Q: What chemical problem does this site on a bacterial antibiotic biosynthesis monooxygenase pose for a nanobody?

A: Its helices and strands mix greasy side chains with charged ones, so a binder has to cover nonpolar surface without stranding charges away from water. The structures and binding outcomes discussed here are computed estimates, and none has been measured.

Q: These are the sequences, each numbered sequentially along its chain rather than by an antibody scheme.

Target: MFVIAGTIAVDPSKRAQAVEPAAEMMRETRKEPGNLDYAFSLDMGEPGTIRVFEQWESQEALDLHFASPHMARFRETLGELGITGMNMQRYEIESVGPLF

Starting nanobody: QVQLQESGGGLVQAGGSLRLSCAASGSTFRISLMGWYRQAPGKEREFVAGITSRGSAGYADSVKGRFTISRDNDTVYLQMNSLKPEDTAVYYCAAESERDGYYFLGPDYWGQGTQVTVSS

Backbone model:
Amino acid sequence: MFVIAGTIAVDPSKRAQAVEPAAEMMRETRKEPGNLDYAFSLDMGEPGTIRVFEQWESQEALDLHFASPHMARFRETLGELGITGMNMQRYEIESVGPLF
Amino acid sequence: QVQLQESGGGLVQAGGSLRLSCAASGSTFRISLMGWYRQAPGKEREFVAGITSRGSAGYADSVKGRFTISRDNDTVYLQMNSLKPEDTAVYYCAAESERDGYYFLGPDYWGQGTQVTVSS
Repeated sequence: MFVIAGTIAVDPSKRAQAVEPAAEMMRETRKEPGNLDYAFSLDMGEPGTIRVFEQWESQEALDLHFASPHMARFRETLGELGITGMNMQRYEIESVGPLF
Repeated sequence: QVQLQESGGGLVQAGGSLRLSCAASGSTFRISLMGWYRQAPGKEREFVAGITSRGSAGYADSVKGRFTISRDNDTVYLQMNSLKPEDTAVYYCAAESERDGYYFLGPDYWGQGTQVTVSS
């Protein structure tokens, strides 16, 4: 089990154009058997920053995600919008539980 | 850099089969994802199938169950069965290197394409 989290930067003036494509990507990804969580969120304090949070059961599940048709469509959409930055990191998870 | 060479396209009657091949050469980087896209005249290029270096494969809904992608190192194959006239397109091999395609960026390398024509 692991988490992928980071940011995608777009021109702030094009942020609204990303909303529906990101929503479609979330809907399709959440149907994948090995996906535990998948979220794109607009950063409240940084215009043009989209925060990404993903939780996956296994590397095999993530590999299937990378080969998926909805990933291919989303990548094409992001290419058309023009990404100005991207920073994605993988977090290996020892445990998940209540905060306290 | 990486060069991609497709082969195996051609003319086939509906219900028939073709096998496409794509060989990658010239790269010093590991290729993490290889796949096939297609473009029919007057339409946008669309994803067909992809396969990771670990062998996980994904397919567009329109070809699932009819097409099979496989990979032997830096060569990828697309077995295309039960072909339909709507499968007529130029098929492009595409590849993504581990370093450059880790995030939401599209394929880094593209082949020149091979024509597949399915007659009714």

How do they meet?

A: The binder's CDR3 sets Phe104 among nonpolar target residues, including Ile8, Phe40, Met71, Phe74 and Leu78, while its Glu96 pairs with target Arg75. In CDR2, Arg54 forms a salt bridge with target Asp63. Each candidate modifies the best design so far and is compared with it.

Q: What does Gly101→Glu do in the binder's CDR3?

A: It is computed to be unfavorable. The glycine has no steady hold on the target, and the candidate cannot be placed reliably, so contacts offer no explanation.

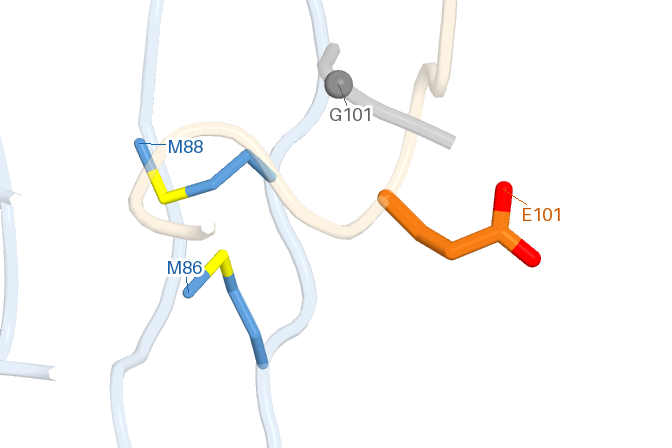
Gly101→Glu overlaid on the earlier pose near target Met86 and Met88, with the old side chain gray, the new one orange and target residues blue. Here and below, any dashes link polar atoms that lie close in one sampled model; the text follows the consensus of the predictions, so the two can differ.

Q: And Gly101→Asn + Phe104→Trp + Gly106→Thr, all in CDR3?

A: The prediction is strongly deleterious, with no dependable binding geometry. Tryptophan may be too bulky for the pocket that Phe104 fills, but replacing the glycines could also disturb the loop.

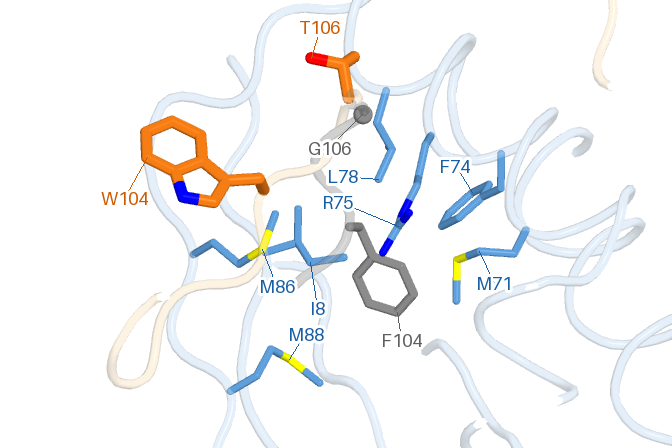
Phe104→Trp and Gly106→Thr overlaid on the earlier pose, with target Ile8, Met71, Phe74, Arg75 and Leu78.

Q: How does Thr52→Lys + Arg54→Ser + Ser56→Trp + Leu105→Glu fare?

A: It is computed to be highly unfavorable, and its placement is uncertain. The CDR2 replacements alter residues resting against target Asp63 and remove the salt bridge, while CDR3 gets a charge where leucine met target Met86. Any of these could contribute.

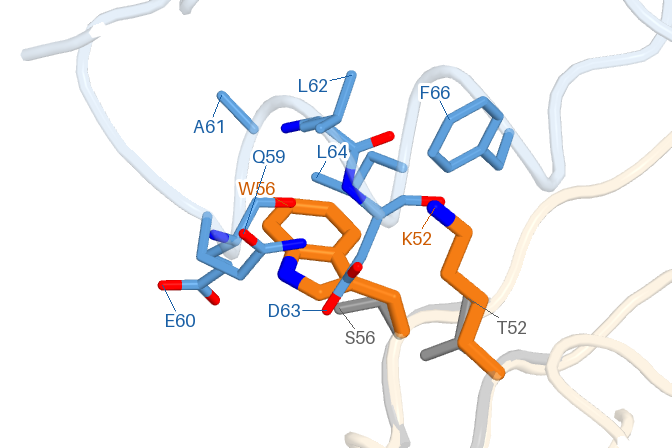
Ser56→Trp and Thr52→Lys overlaid on the earlier pose, near target Gln59, Asp63 and Leu64.

Q: What about Gly106→Pro alone?

A: This is predicted to be beneficial and becomes the best design so far. Where the CDR3 glycine only grazed target Arg75, proline lies against both Arg75 and Gly79. Added contact and a stiffer loop plausibly outweigh the loss of binder Leu105's backbone hydrogen bond to Arg75.

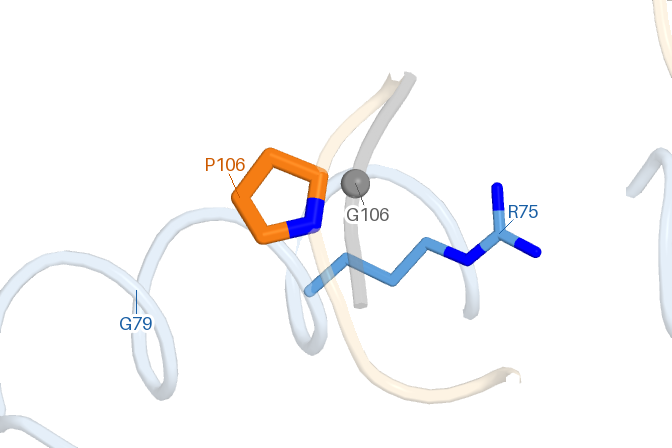
Gly106→Pro beside target Arg75 and Gly79.

Q: What comes of Ser32→Asn + Tyr102→Asn + Tyr103→Met + Leu105→Pro?

A: A strongly deleterious prediction, without a trustworthy pose. Ser32 in CDR1 has no steady contact to lose. In CDR3, however, Tyr102 and Leu105 had touched target Met86, and Tyr103 had hydrogen-bonded to target Glu54. Changing them together may reshape the loop around Phe104.

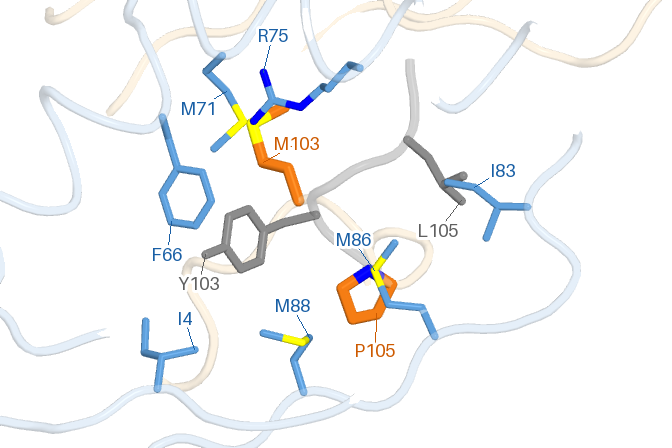
Tyr103→Met and Leu105→Pro with target Phe66, Arg75, Ile83, Met86 and Met88.

Q: Does Ser56→Thr matter in CDR2?

A: It is predicted to be neutral and is not kept. Threonine meets target Asp63 and Leu64 just as serine does. A new contact between framework Tyr37 and target Ala72 brings no clear advantage.

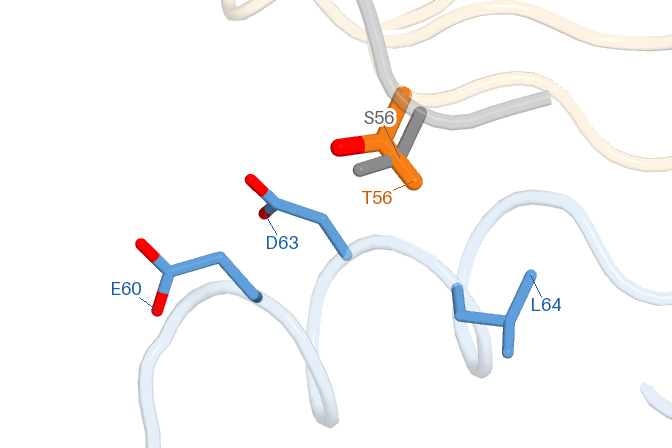
Ser56→Thr near target Glu60, Asp63 and Leu64.

Q: And Gly58→Leu, in the same loop?

A: That replacement is computed to be very unfavorable, leaving no convincing complex. Glycine just brushes target Ala67, so leucine may lack room, or the binder's backbone may need glycine's flexibility here.

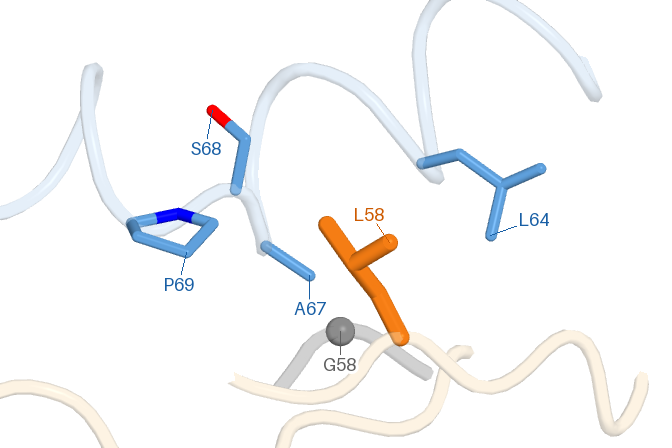
Gly58→Leu with target Leu64, Ala67, Ser68 and Pro69.

Q: What happens with Leu33→Thr + Gly101→Asn + Tyr102→Phe + Tyr103→Asn?

A: The set is predicted to be strongly deleterious. Asn101 gains a backbone hydrogen bond with target Met88, and Phe102 keeps target Met86. But CDR1 position 33 lets go of target Ala67, Asn103 loses tyrosine's contacts with target Glu54 and Met88, and binder Thr52 leaves target Asp63. A new hydrogen bond evidently does not ensure a better interface.

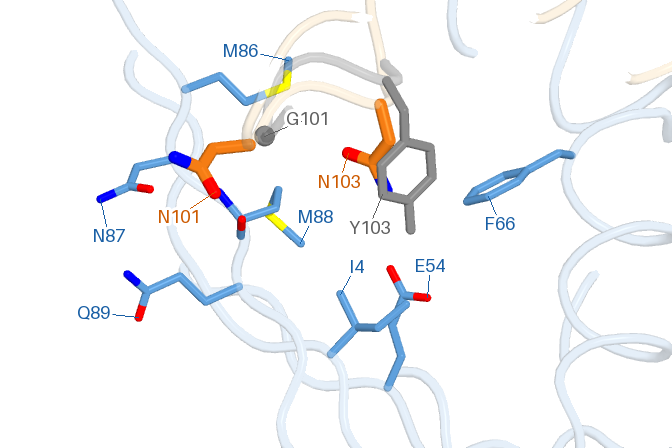
Tyr103→Asn and Gly101→Asn near target Glu54, Phe66, Asn87 and Met88.

Q: How about Leu33→Ile + Ala57→Pro + Glu96→Asp + Phe104→Leu?

A: This too is computed to be highly unfavorable. Ile33 shifts from target Ala67 to Phe66, Pro57 stays peripheral, and Asp96 preserves the salt bridge. Leu104 no longer reaches target Phe40, Phe74 or Met88, making an underfilled pocket a likely contributor, though no candidate isolates it.

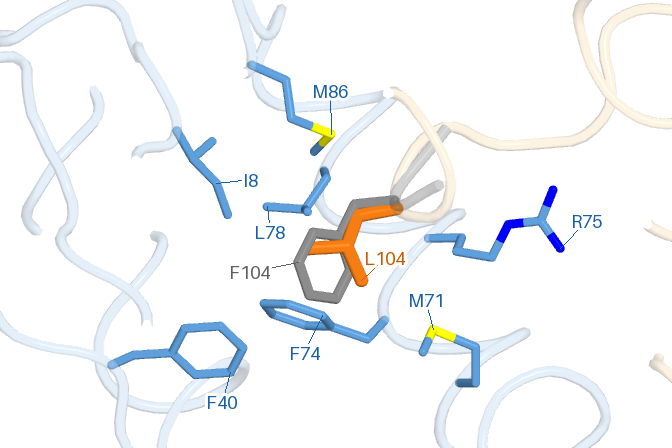
Phe104→Leu among target Ile8, Phe40, Met71, Phe74 and Leu78.

Q: And Leu33→Arg + Tyr102→Asp + Pro106→Leu?

A: The predicted effect is severely deleterious, and no reliable arrangement emerges. Charges replace binder side chains that touched target Ala67 and Met86, and the proline against target Arg75 and Gly79 is gone. These effects cannot be separated.

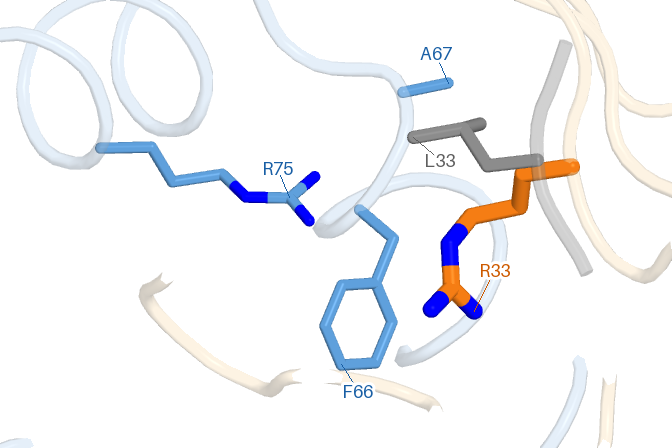
Leu33→Arg near target Phe66, Ala67 and Arg75.

Q: What does Phe29→Ser + Thr52→Val + Ser56→Ala + Ala57→Thr give?

A: It is computed to be favorable, and all the replacements are carried forward. Binder Val52 keeps target Asp63 and adds Phe66, whose ring may suit a methyl better than a hydroxyl. Ala56 retains serine's contacts, Thr57 remains marginal, and Ser29 has no steady contact. Elsewhere, binder Gly101 gains a backbone hydrogen bond with target Met88, while binder Leu33 and Phe47 lose target Ala67 and Ser68, respectively. The credit belongs to the set.

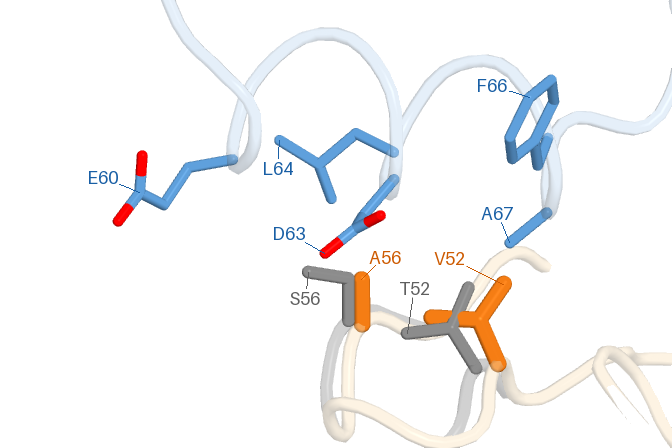
Ser56→Ala and Thr52→Val with target Asp63, Leu64, Phe66 and Ala67.

Q: What of Gly50→Gln + Arg54→Pro + Tyr102→Phe + Phe104→Tyr?

A: The combination is predicted to be deleterious despite new hydrogen bonds. Gln50 in CDR2 bonds to the target backbone from Phe66 to Ser68 and to Arg75, Tyr104 bonds to target Tyr38 and Glu54, and Phe102 stays against target Met86. Pro54, though, gives up target Gln59 and the Asp63 salt bridge. That loss, or the cost of burying polar groups, may outweigh the gains.

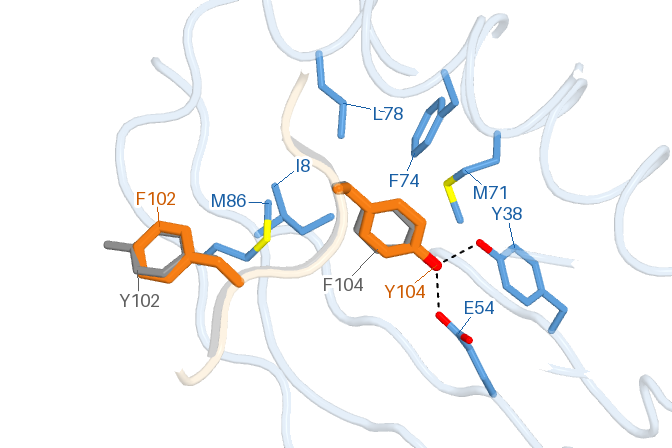
Phe104→Tyr and Tyr102→Phe with target Tyr38, Glu54, Phe74 and Met86.

Q: What does Tyr103→Pro do by itself?

A: It is predicted to be neutral and is not adopted. Proline keeps target Phe66 and makes a backbone hydrogen bond to Arg75, but loses tyrosine's hydrogen bonds to Glu54 and His65. Binder Gly101 also loses its backbone bond. Neighboring Tyr102 seems to compensate, taking up target Ile4, Glu54 and Phe66.

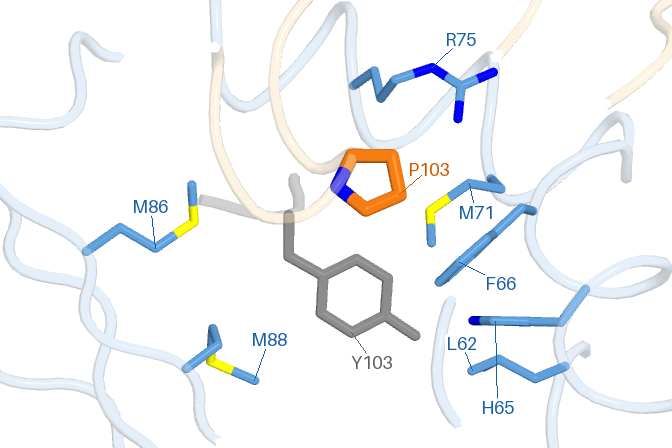
Tyr103→Pro near target His65, Phe66, Met71 and Arg75.

Q: And Glu96→Lys + Gly101→Glu + Tyr102→Ser?

A: These are computed to be favorable together and give the best design so far. The contacts explain little of this. Lys96 trades the salt bridge for contact with target Phe66 and Arg75, bringing like charges close. Glu101 loses the backbone bond to target Met88 and, like Ser102, only skims Met86, while binder Tyr103 gains a backbone hydrogen bond to Arg75. Gly101→Glu was unfavorable alone in the starting design, so its effect seems to depend on context.

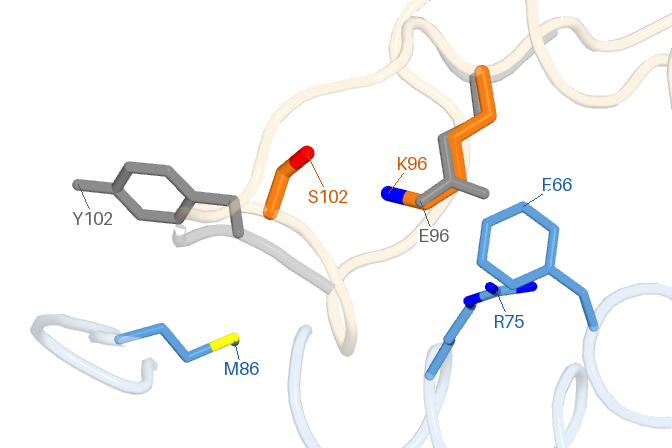
Glu96→Lys and Tyr102→Ser with target Phe66, Arg75 and Met86.

Q: Does Glu98→Asn change anything?

A: The prediction is neutral, so Glu98 stays. Neither side chain steadily contacts the target from this CDR3 position, which probably explains why the charge matters little.

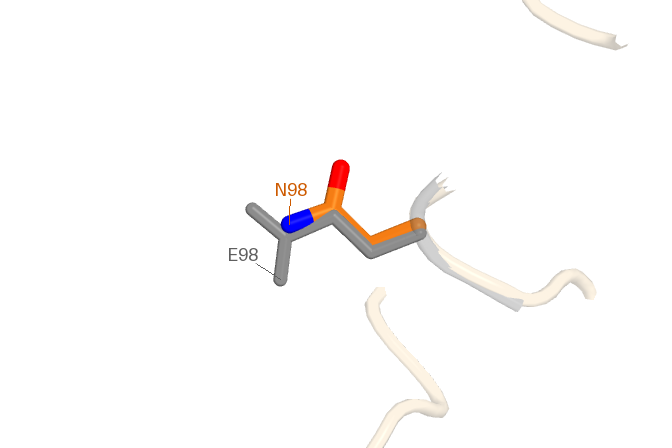
Glu98→Asn, with no target residue close enough to be drawn.

Q: How does Val52→Thr + Lys96→Asp + Asp100→Ser + Pro106→Gly compare?

A: It is computed to be unfavorable, although Asp96 restores a salt bridge with target Arg75. Binder Thr52 loses target Phe66 and Ala67, Ser100 drops faint contacts with target Met86 and Met88, and Gly106 gives up proline's close fit. Framework Arg45 also loses its salt bridge with target Glu76. Nonpolar contact may be worth more here than the restored charge pair.

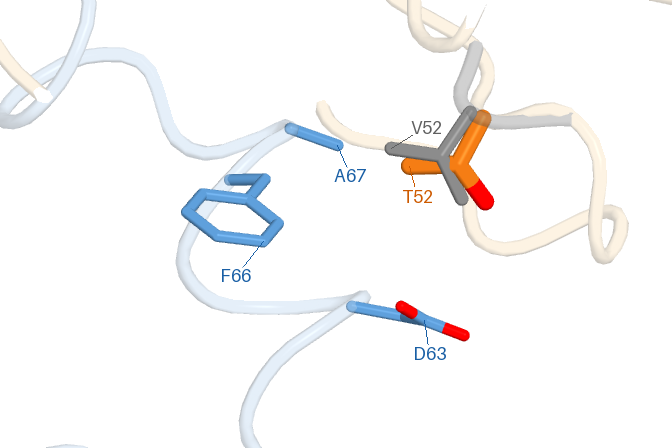
Val52→Thr beside target Asp63, Phe66 and Ala67.

Q: What about Phe104→His alone?

A: It is predicted to be strongly deleterious, with no credible pose. Phenylalanine nestles among target Ile8, Phe40, Val52, Met71, Phe74, Leu78, Met86 and Met88. Histidine's smaller, polar ring probably fills that space poorly and is costly to remove from water.

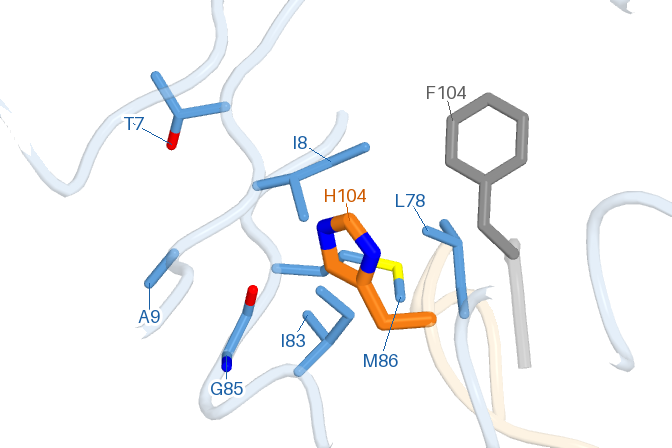
Phe104→His overlaid on the earlier pose, near target Ile8, Leu78, Ile83 and Met86.

Q: And Ser97→Val + Arg99→Leu + Tyr103→Pro?

A: This CDR3 set is predicted to be neutral and is not retained. Val97 makes no steady contact, Leu99 newly reaches target Phe66, and Pro103 keeps target Phe66, Met88 and the backbone bond to Arg75 while losing Glu54. Binder Lys96 and Pro106 both part from Arg75. Gains and losses appear to cancel.

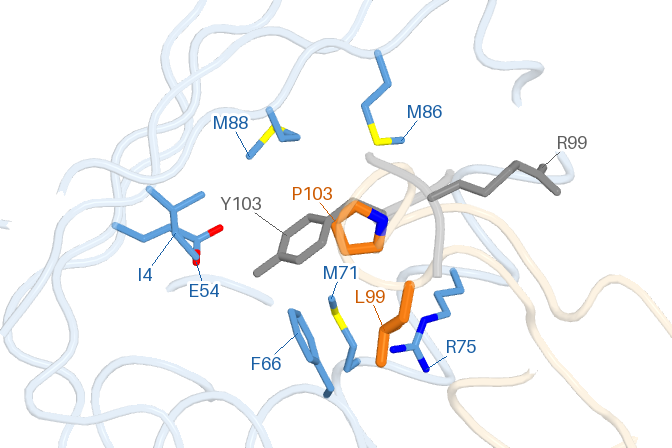
Tyr103→Pro and Arg99→Leu with target Glu54, Phe66, Arg75 and Met88.

Q: Which design is best overall?

A: The one combining Gly106→Pro, then Phe29→Ser + Thr52→Val + Ser56→Ala + Ala57→Thr, then Glu96→Lys + Gly101→Glu + Tyr102→Ser. It is computed to be far more favorable than the start, with a confidently predicted interface.

Final nanobody: QVQLQESGGGLVQAGGSLRLSCAASGSTSRISLMGWYRQAPGKEREFVAGIVSRGATGYADSVKGRFTISRDNDTVYLQMNSLKPEDTAVYYCAAKSERDESYFLPPDYWGQGTQVTVSS

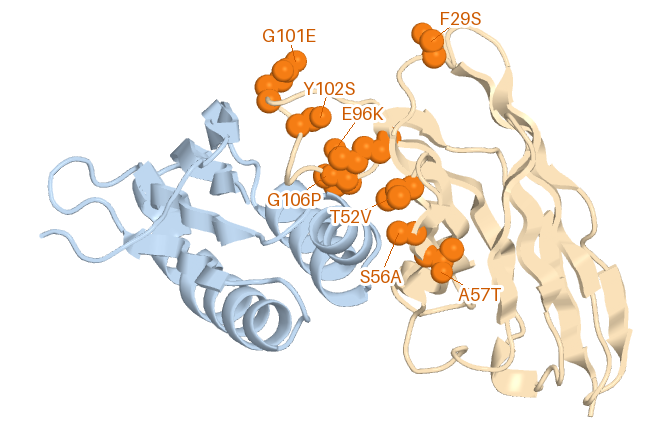
The final complex, with the target pale blue, the binder pale orange and side chains that differ from the start as orange spheres.

Q: What does this target want from a binder?

A: The predictions favor phenylalanine at binder position 104, filling the nonpolar pocket, with Leu105 against target Met86 and Pro106 against target Arg75 and Gly79. Position 103 accepts tyrosine or proline, both touching target Phe66. In CDR2, the favored design has nonpolar Val52 by target Phe66, a small residue at 56, glycine at 58 and Arg54 paired with target Asp63. Its framework Arg45 pairs with target Glu76, whereas a salt bridge from position 96 appears dispensable.

The predictions argue most directly against histidine at 104 and leucine at 58. Every other substitute for Phe104, and every candidate replacing Leu33, Arg54 or Leu105, also fares worse, though always alongside other replacements. They also caution against giving up close nonpolar contact merely to add hydrogen bonds or a charge pair.